The target is the ribonuclease VapC from Thiomonas arsenitoxydans.

Target sequence: MVDSSAWLEYFADGPSAEHFAPIIEKPEALLVPTITLFEVFKRVAVQRDENDAIACVAVMQQGEVVPIDAARALQAAKLSLKHRLPTADSLIYATAQQAGAELWTQNADFEGLPGVRHFSKARI

Starting binder sequence: SVPVTEEDFELARRLIERAFEALRERGLAETAEKHADIIARIKDRGSKIRAMLIHARAFAHVIMRRDGATPALEEIFREAKRLMKKYIQQ

A model of the two together, with the target as the first chain:
């Protein structure tokens, strides 16, 4: 899995896009939580326009879209309290944990957590 | 926001069409048609060129990771990234 920070870096072809490309570009093995679709759509629609957002989320949906059920919501609440995670981050992390999937991210909120591969944002 | 030149728009269109053809040749026609329909509905040229480039870059590299690189796929990837520097990167 990746979080929205990784998707946004990938679509912008930013300095860290190469870190996330290997996992993003294997859609048959890629999990996509619905909260990540929400975050990318909203961010791209505000920064560019809705047509751009539609195009981005179309690429994302080549992966397996994973909905948030009651069990995941409650697990996310526990993880949010335990690790002091914001709501969206806790939902993403709960989905990764339940699937036994490693989470690749450049979001500092996940740094040091079990099952997370964290990349510092490239500067320059 | 850079004005979209006719030359760049036509090049991006050819890149995505080549990427879709590569998908069809490999048994992924349904994926190619789905994404072709999404792009075809975009009327704004700025949005359309960005969508074409995002999809061309992604699909060329997805295919190369799955089935191995070819000079044609590498060209699609390189040219899409070059145009992305102009139309997507600040």
């Amino acid at each position: 899995m990746v979080d929205s920070s990784a998707w946004l870096e990938y679509f912008a072809d930013g300095p860290s896009a190469e870190h996330f490309a290997p996992i993003i570009e294997k859609p048959e093995a890629l999990l996509v939580p619905t909260i990540t679709l929400f975050e990318v759509f909203k961010r791209v629609a505000v920064q560019r326009d809705e047509n751009d957002a539609i195009a981005c989320v179309a690429v994302m949906q080549q992966g397996e879209v994973v909905p948030i059920d009651a069990a995941r919501a409650l697990q996310a609440a526990k993880l949010s309290l335990k690790h002091r995670l914001p709501t969206a981050d806790s939902l993403i992390y709960a989905t990764a944990q339940q699937a036994g999937a490693e989470l690749w991210t450049q979001n500092a909120d996940f740094e040091g957590l079990p099952g997370v591969r964290h990349f510092s944002k490239a500067r320059i | 926001s850079v004005p979209v030149t006719e030359e760049d728009f036509e090049l991006a269109r050819r890149l995505i069409e080549r990427a879709f053809e590569a998908l069809r040749e490999r048994g992924l026609a349904e994926t190619a048609e789905k994404h072709a329909d999404i792009i075809a509905r975009i009327k704004d040229r700025g949005s359309k060129i960005r969508a074409m480039l995002i999809h061309a870059r992604a699909f060329a590299h997805v295919i190369m990771r799955r089935d191995g690189a070819t000079p044609a796929l590498e060209e699609i990837f390189r040219e899409a990234k070059r145009l992305m520097k102009k139309y997507i990167q600040q």

All structures and binding changes here come from a computational model assessing predicted interfaces; none is measured.

## Variant 1: H35W

Q: With H35W, is predicted binding tightened or loosened?

A: Loosened greatly, by the look of it. His35, in the binder's second helix, packs against target Ala58 and Gln62. With tryptophan there, no reliable complex emerges, perhaps because the double ring is too bulky for that spot.

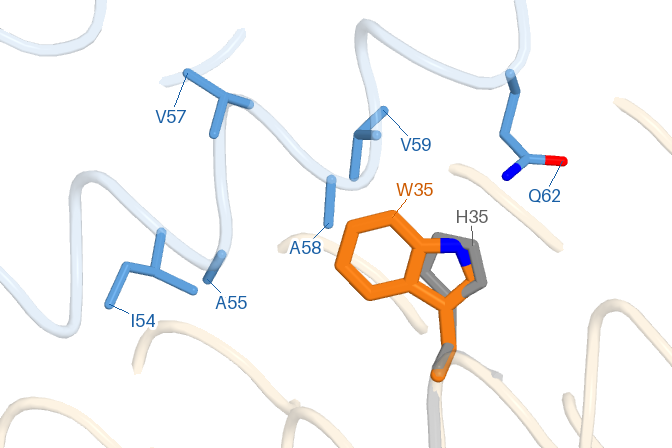
H35W near target Ala58, Val59 and Gln62, with the old side chain gray, the new one orange and target residues blue. Dashes in these pictures mark polar contacts in a single prediction; the text counts only contacts that most of the models share.

## Variant 2: I38M and S47K

Q: Could I38M with S47K cost the binder some grip?

A: Yes, the predicted grip loosens sharply. Binder Ile38 only grazes target Ile54 and Ala58, while Ser47, in the third helix, hydrogen-bonds to target Asp49 and rests against Asn51. Lysine might seem suited to an acidic neighbor, but the variant's placement is uncertain, and either mutation could be responsible.

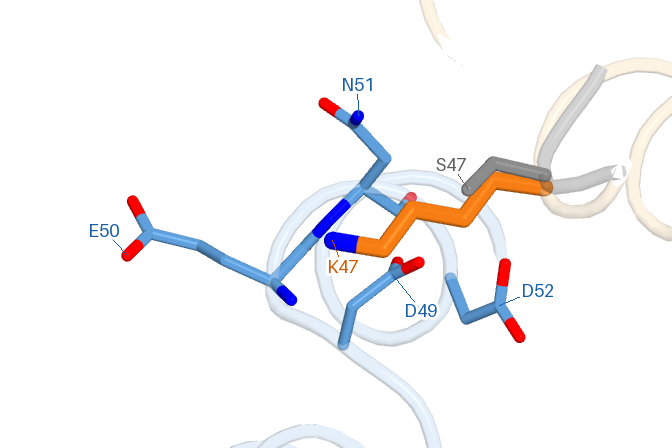
S47K beside target Asp49, Asn51 and Asp52.

## Variant 3: K81I

Q: Should the K81I variant bind better or worse than the working design?

A: Far worse, the model predicts. Lys81, in the binder's fourth helix, forms a salt bridge with target Asp13. Isoleucine cannot pair with a charge, which probably explains why no dependable binding arrangement is found.

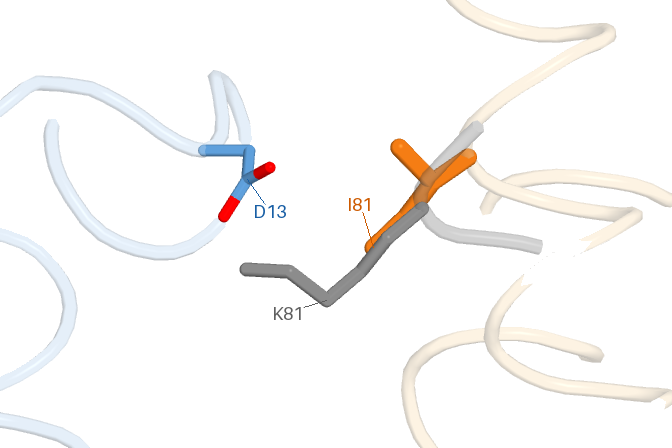
K81I beside target Asp13.

## Variant 4: S47N and R65N

Q: Do S47N and R65N together tighten or loosen binding?

A: They loosen it greatly in the prediction. Besides altering the serine that bonds to target Asp49, this variant removes third-helix Arg65, which lies against target Pro22 and forms a salt bridge with Glu25. Asparagine lacks arginine's reach and charge, a plausible but unisolated cause of the uncertain docking.

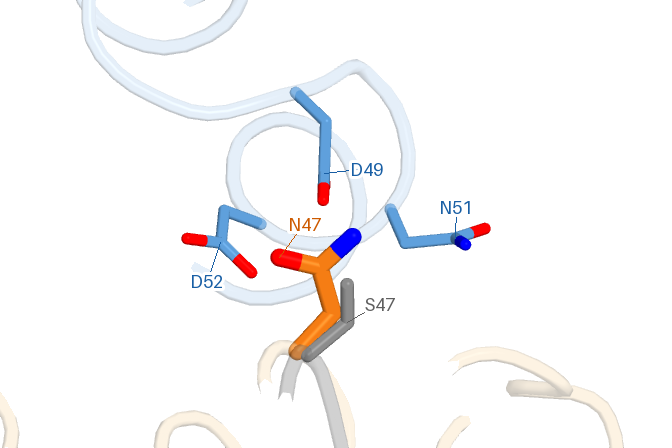
S47N beside target Asp49, Asn51 and Asp52.

## Variant 5: A58L and I88D

Q: Might A58L with I88D weaken the binder's hold?

A: Yes, the modelled hold weakens severely. Binder Ala58, in the third helix, barely reaches target Tyr10 and Val59; Ile88, in the fourth, packs on target Ala12. Aspartate replaces that nonpolar contact with a charge, which may be costly, though leucine could also contribute. No convincing complex results.

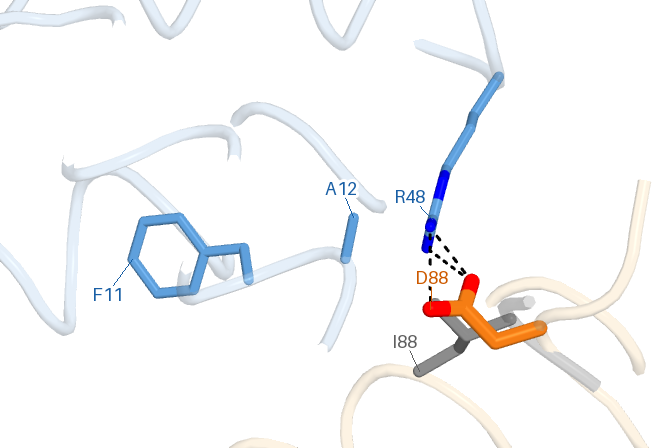
I88D near target Phe11, Ala12 and Arg48.

## Variant 6: K34Y

Q: Is the K34Y variant a better or worse binder than the working design?

A: Better; predicted binding improves. In the binder's second helix, Lys34 brushes target Gln62, and the tyrosine only brushes target Ala58, so direct contact explains little. The gains appear elsewhere: binder Ser47 hydrogen-bonds to target Asp52, Arg50 packs on target Arg48, and Arg57 pairs with target Glu18. The effect may be indirect. K34Y joins the working design.

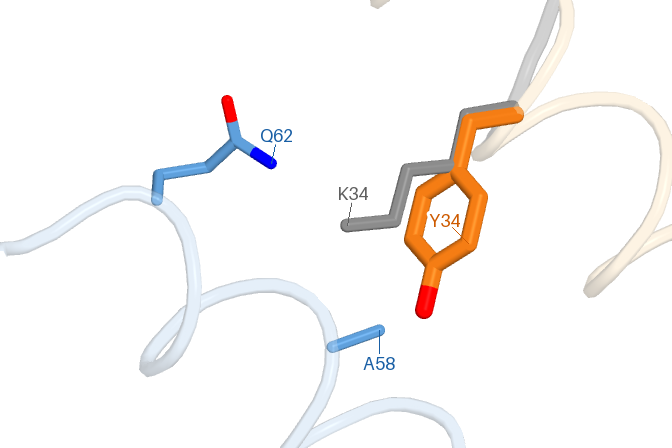
K34Y near target Ala58 and Gln62.

## Variant 7: R50N

Q: With R50N, is binding tightened or loosened?

A: Much loosened, the prediction suggests. Arg50, in the binder's third helix, forms salt bridges with target Asp49 and Asp52 while lying against the like-charged Arg48. With short, neutral asparagine, the binder finds no reliable position. The bridges apparently outweigh any repulsion.

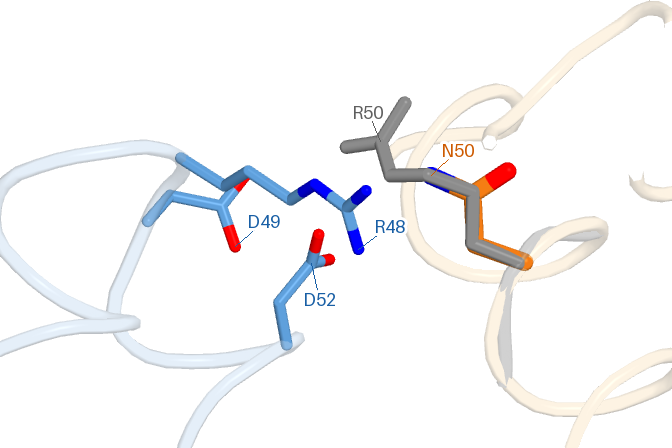
R50N beside target Arg48, Asp49 and Asp52.

## Variant 8: H35Y and K81S

Q: Could H35Y with K81S cost the binder some grip?

A: Yes, a great deal of its predicted grip. In the working design, binder His35 hydrogen-bonds to target Gln62, and Lys81 bridges to target Asp13 and Glu18. The variant cannot be placed with confidence. Losing the lysine's charge may suffice, as K81I suggests, so tyrosine's own effect is unknown.

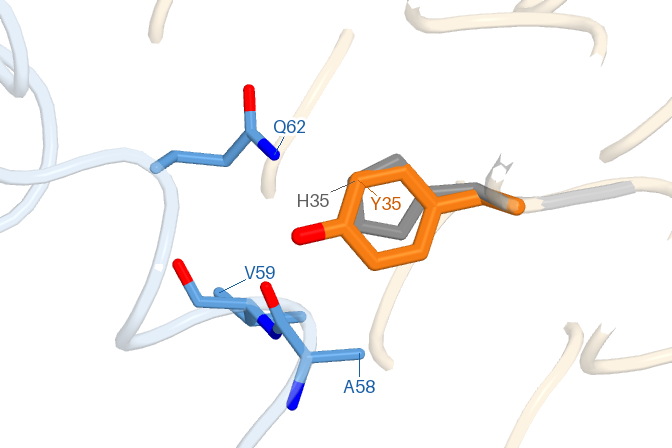
H35Y near target Ala58, Val59 and Gln62.

## Variant 9: I38R and S47G

Q: Does a variant with I38R and S47G bind better or worse than the working design?

A: Worse; computed binding drops steeply, leaving no clear docking position. Glycine lacks the hydroxyl that binder Ser47 offers target Asp49 and Asp52, and tends to destabilize helices. Arginine puts a charge into the second helix near nonpolar target Ile54 and Ala58. Either could hurt.

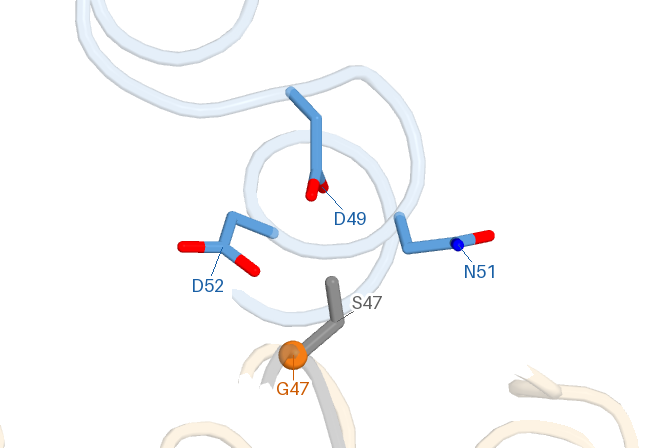
S47G beside target Asp49, Asn51 and Asp52.

## Variant 10: H35F and H55F

Q: With H35F and H55F, is binding tightened or loosened?

A: Tightened, according to the model. Binder Phe35 gives up histidine's hydrogen bond to target Gln62 but packs on target Ala58, Gln62 and now Val59. Phe55, in the third helix, keeps histidine's packing on target Ala55 and Val59. Nonpolar rings plausibly suit this largely hydrophobic helix face, though their contributions cannot be separated.

Elsewhere, binder Arg57 gains packing on target Asp13, while some contacts lapse, including binder Ser47's bond to target Asp52. Both mutations are carried forward.

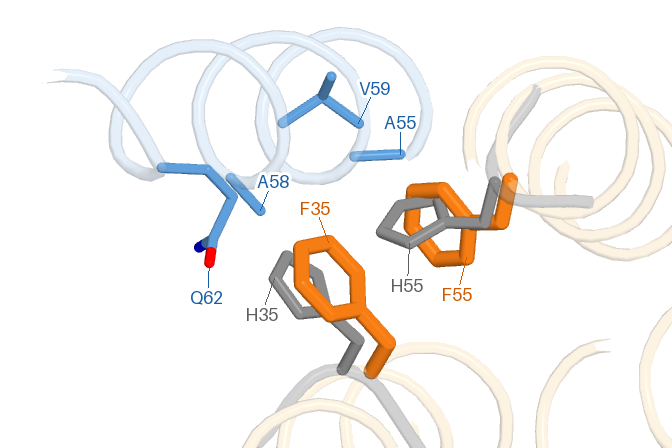
H35F and H55F near target Ala55, Ala58, Val59 and Gln62.

## Variant 11: R57K and V62D

Q: Might R57K with V62D loosen the binder's grip?

A: Yes, drastically in the prediction, which yields no trustworthy complex. Both sit in the binder's third helix. Arg57 hydrogen-bonds to target Tyr10 and bridges to Asp13 and Glu25; lysine keeps the charge but has fewer hydrogen-bond donors. Val62 packs on target Glu25, which aspartate would likely repel. The blame cannot be divided.

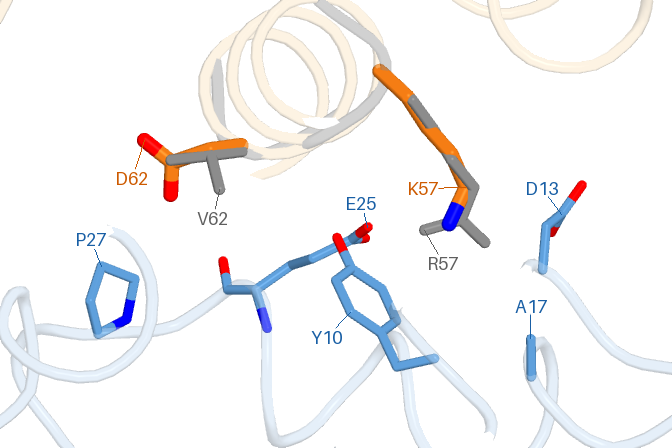
R57K and V62D near target Tyr10, Asp13, Glu25 and Pro27.

## Variant 12: I88F and Q89R

Q: Should I88F with Q89R bind better or worse than the working design?

A: Far worse, by prediction. Binder Phe88 leans on target Arg48, losing isoleucine's packing on target Ala12 and its backbone hydrogen bond to Arg48. In the binder's tail, Gln89 hydrogen-bonds to target Asp13, whereas arginine makes no lasting contact despite its complementary charge. Binder Arg50 also loses its packing on target Arg48. The larger side chains may fit poorly here.

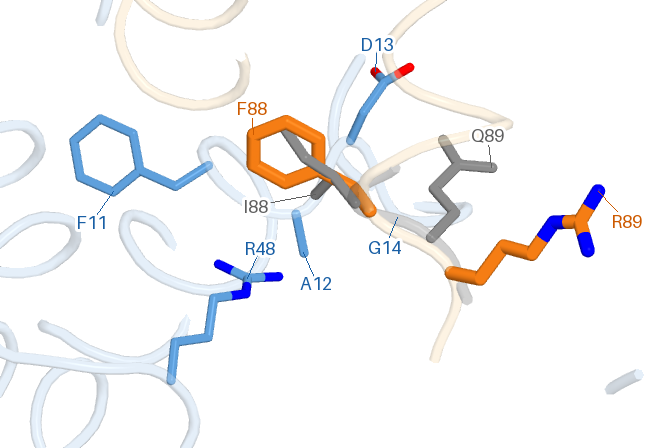
I88F and Q89R near target Ala12, Asp13 and Arg48.

## Variant 13: I42V and I88Q

Q: Do I42V and I88Q tighten or loosen binding?

A: Predicted binding loosens greatly. Ile42, in a binder loop, packs on target Asn51; the shorter valine has no stable contact. The binder docks differently, with Gln88 away from target Ala12, hydrogen-bonding to the backbone of target Glu25 and touching Lys26. Either isoleucine may help hold the original arrangement.

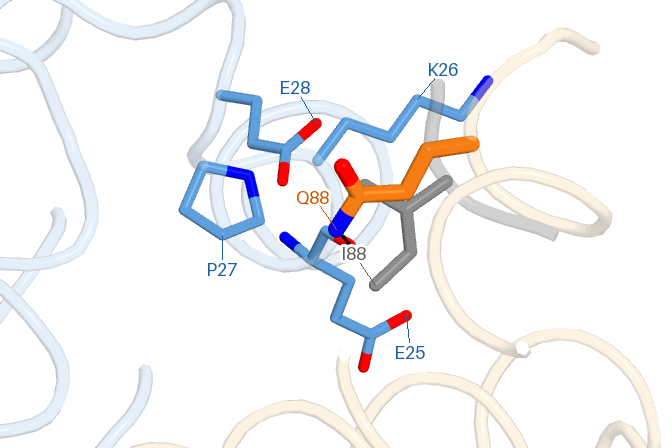
I88Q near target Glu25, Lys26 and Pro27.

## Variant 14: S47L and M84H

Q: Could S47L with M84H cost the binder some grip?

A: Yes, the computed grip falls sharply, and the placement becomes doubtful. Leucine cannot replace binder Ser47's hydrogen bond to target Asp49. Fourth-helix Met84 only skims target Phe11 and Asp13, so its contacts reveal little about histidine's effect. The lost hydroxyl is a suspect, but it is not tested alone.

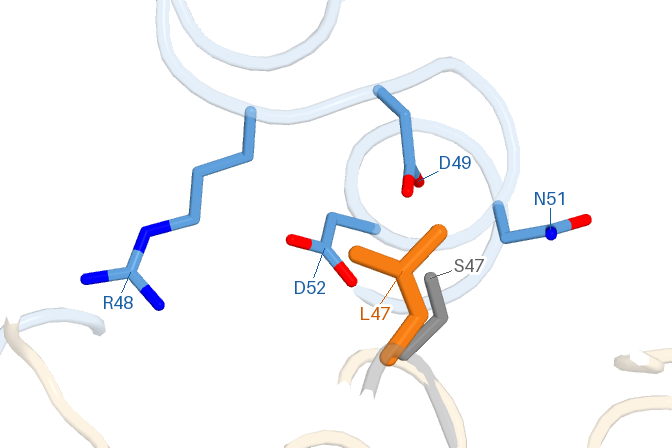
S47L beside target Asp49, Asn51 and Asp52.

## Variant 15: I38V and R50H

Q: Is a variant with I38V and R50H better or worse than the working design?

A: Much worse in modelled binding, with no settled position on the target. Valine trims binder residue 38, which hardly touches the target. Histidine, shorter than Arg50 and mostly neutral, is unlikely to keep the salt bridges to target Asp49 and Asp52. Given R50N, that seems the likelier cause.

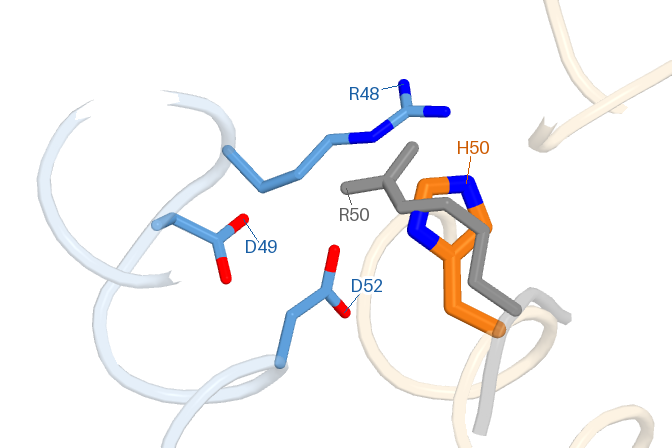
R50H beside target Arg48, Asp49 and Asp52.

## Variant 16: F55L

Q: With F55L, is binding tightened or loosened?

A: Loosened, by the look of the prediction. Binder Phe55 packs on target Ala55 and Val59, while leucine merely grazes Val59. Binder Gln89 also trades its packing and side-chain bond with target Asp13 for a bond to the backbone of target Ala12. Since histidine and phenylalanine both reach the patch, a ring seems to matter beyond hydrophobicity.

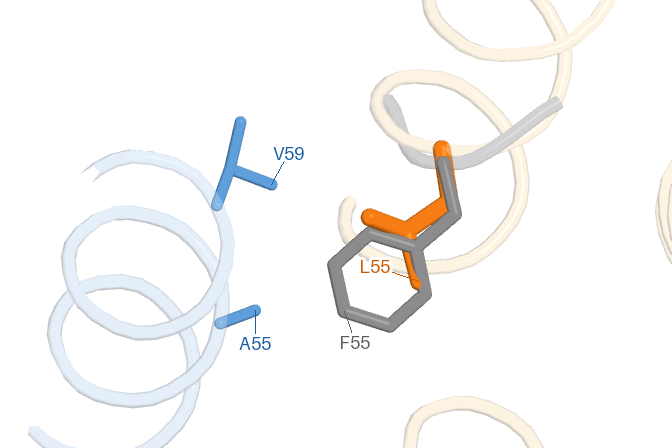
F55L near target Ala55 and Val59.

## Variant 17: Y34F and V62L

Q: Might Y34F with V62L weaken the binder's hold?

A: Yes, the predicted hold weakens greatly. Binder Tyr34 lightly touches target Ala58 and Gln62, and Val62 packs on target Glu25. Neither replacement keeps a consistent contact, and binder Arg50 stops packing on target Arg48. These contacts do not readily explain so large a loss from such conservative changes.

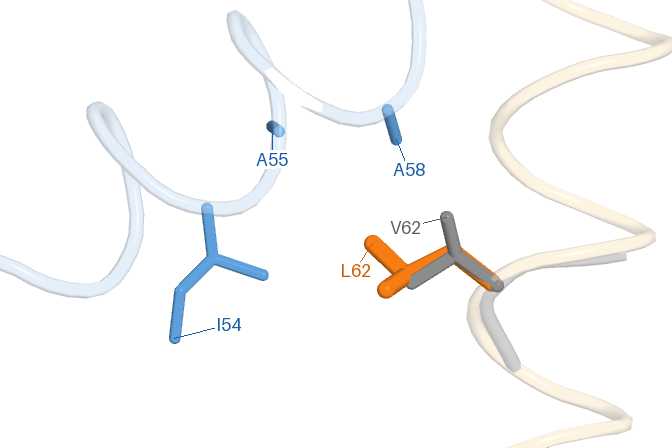
V62L with target Ile54, Ala55 and Ala58.

## Variant 18: Y34F and D44E

Q: Should Y34F with D44E bind better or worse than the working design?

A: Worse; predicted binding drops. The binder adopts a different orientation, with Phe34 against target Phe11, Arg48, Asp52 and Cys56. Asp44, in a binder loop, sits near the like-charged target Asp49, while Glu44 has no persistent contact. Both Y34F variants lose ground, hinting that the tyrosine hydroxyl matters, but neither isolates it.

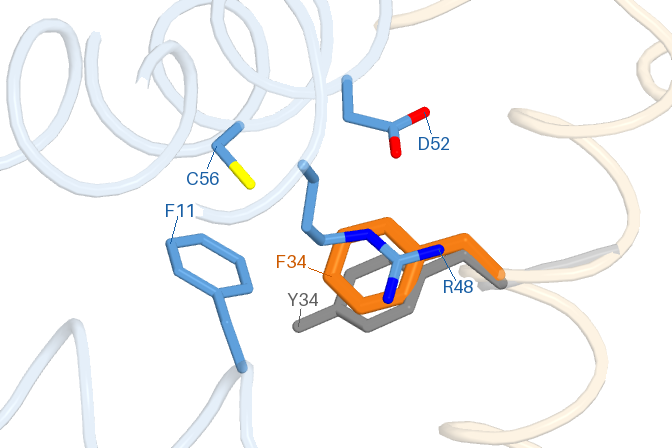
Y34F near target Phe11, Arg48, Asp52 and Cys56.

## Variant 19: A58Y and Q89N

Q: With A58Y and Q89N, is binding tightened or loosened?

A: Tightened, the model predicts. Binder Ala58 scarcely reaches target Tyr10 and Glu25, whereas tyrosine packs on both and on Val59 and Gln62. Binder Asn89 keeps glutamine's packing and backbone bond with target Asp13 but loses the bond to its side chain. Binder Ser47 regains target Asp52, Arg65 adds target Lys26, and Arg57 stops packing on target Asp13.

Filling empty space with tyrosine is a plausible explanation, though the mutations are only tested together. Both are kept.

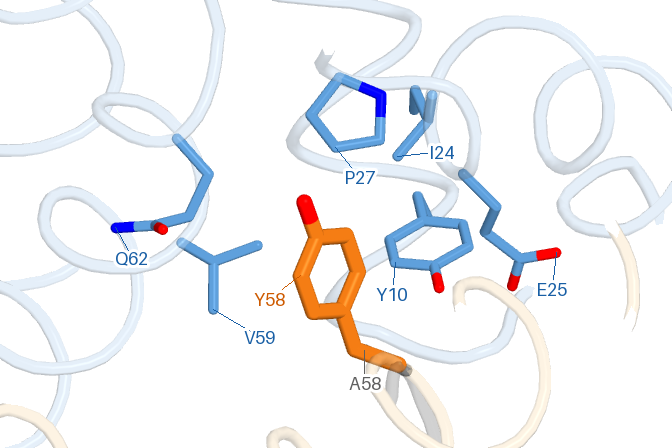
A58Y among target Tyr10, Glu25, Val59 and Gln62.

## What this target wants

The best design carries K34Y, H35F, H55F, A58Y and Q89N. Its modelled interface is confident, and its predicted binding is far better than the starting binder's.

Final binder sequence: SVPVTEEDFELARRLIERAFEALRERGLAETAEYFADIIARIKDRGSKIRAMLIFARYFAHVIMRRDGATPALEEIFREAKRLMKKYINQ

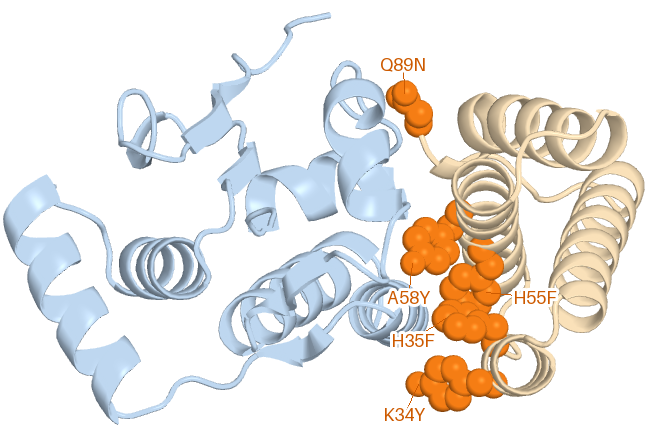
The final complex, with the target pale blue, the binder pale orange and side chains that differ from the start as orange spheres.

The predictions favor long, positive side chains facing the target's acidic residues. Binder Arg50 pairs with target Asp52, and Lys81 with Asp13 and Glu18; neutralizing either alone is very costly. Binder Arg57 engages target Tyr10, Asp13, Glu18 and Glu25, while His61 and Arg65 also meet Glu25.

They also favor aromatic rings around target Val59: binder Phe35, Phe55 and Tyr58, with Tyr34 apparently helping indirectly. Tryptophan at binder position 35 and leucine at 55 are disfavored.

On less direct evidence, the predictions favor keeping small, polar Ser47 by target Asp49 and Asp52, Val62 by target Glu25 and Pro27, and Ile88 on target Ala12. Every replacement at these binder positions fares far worse, though always alongside another mutation. Binder Ile54 on target Phe11 is untested. Above all, the predictions argue against removing the positive charges at binder positions 50 and 81.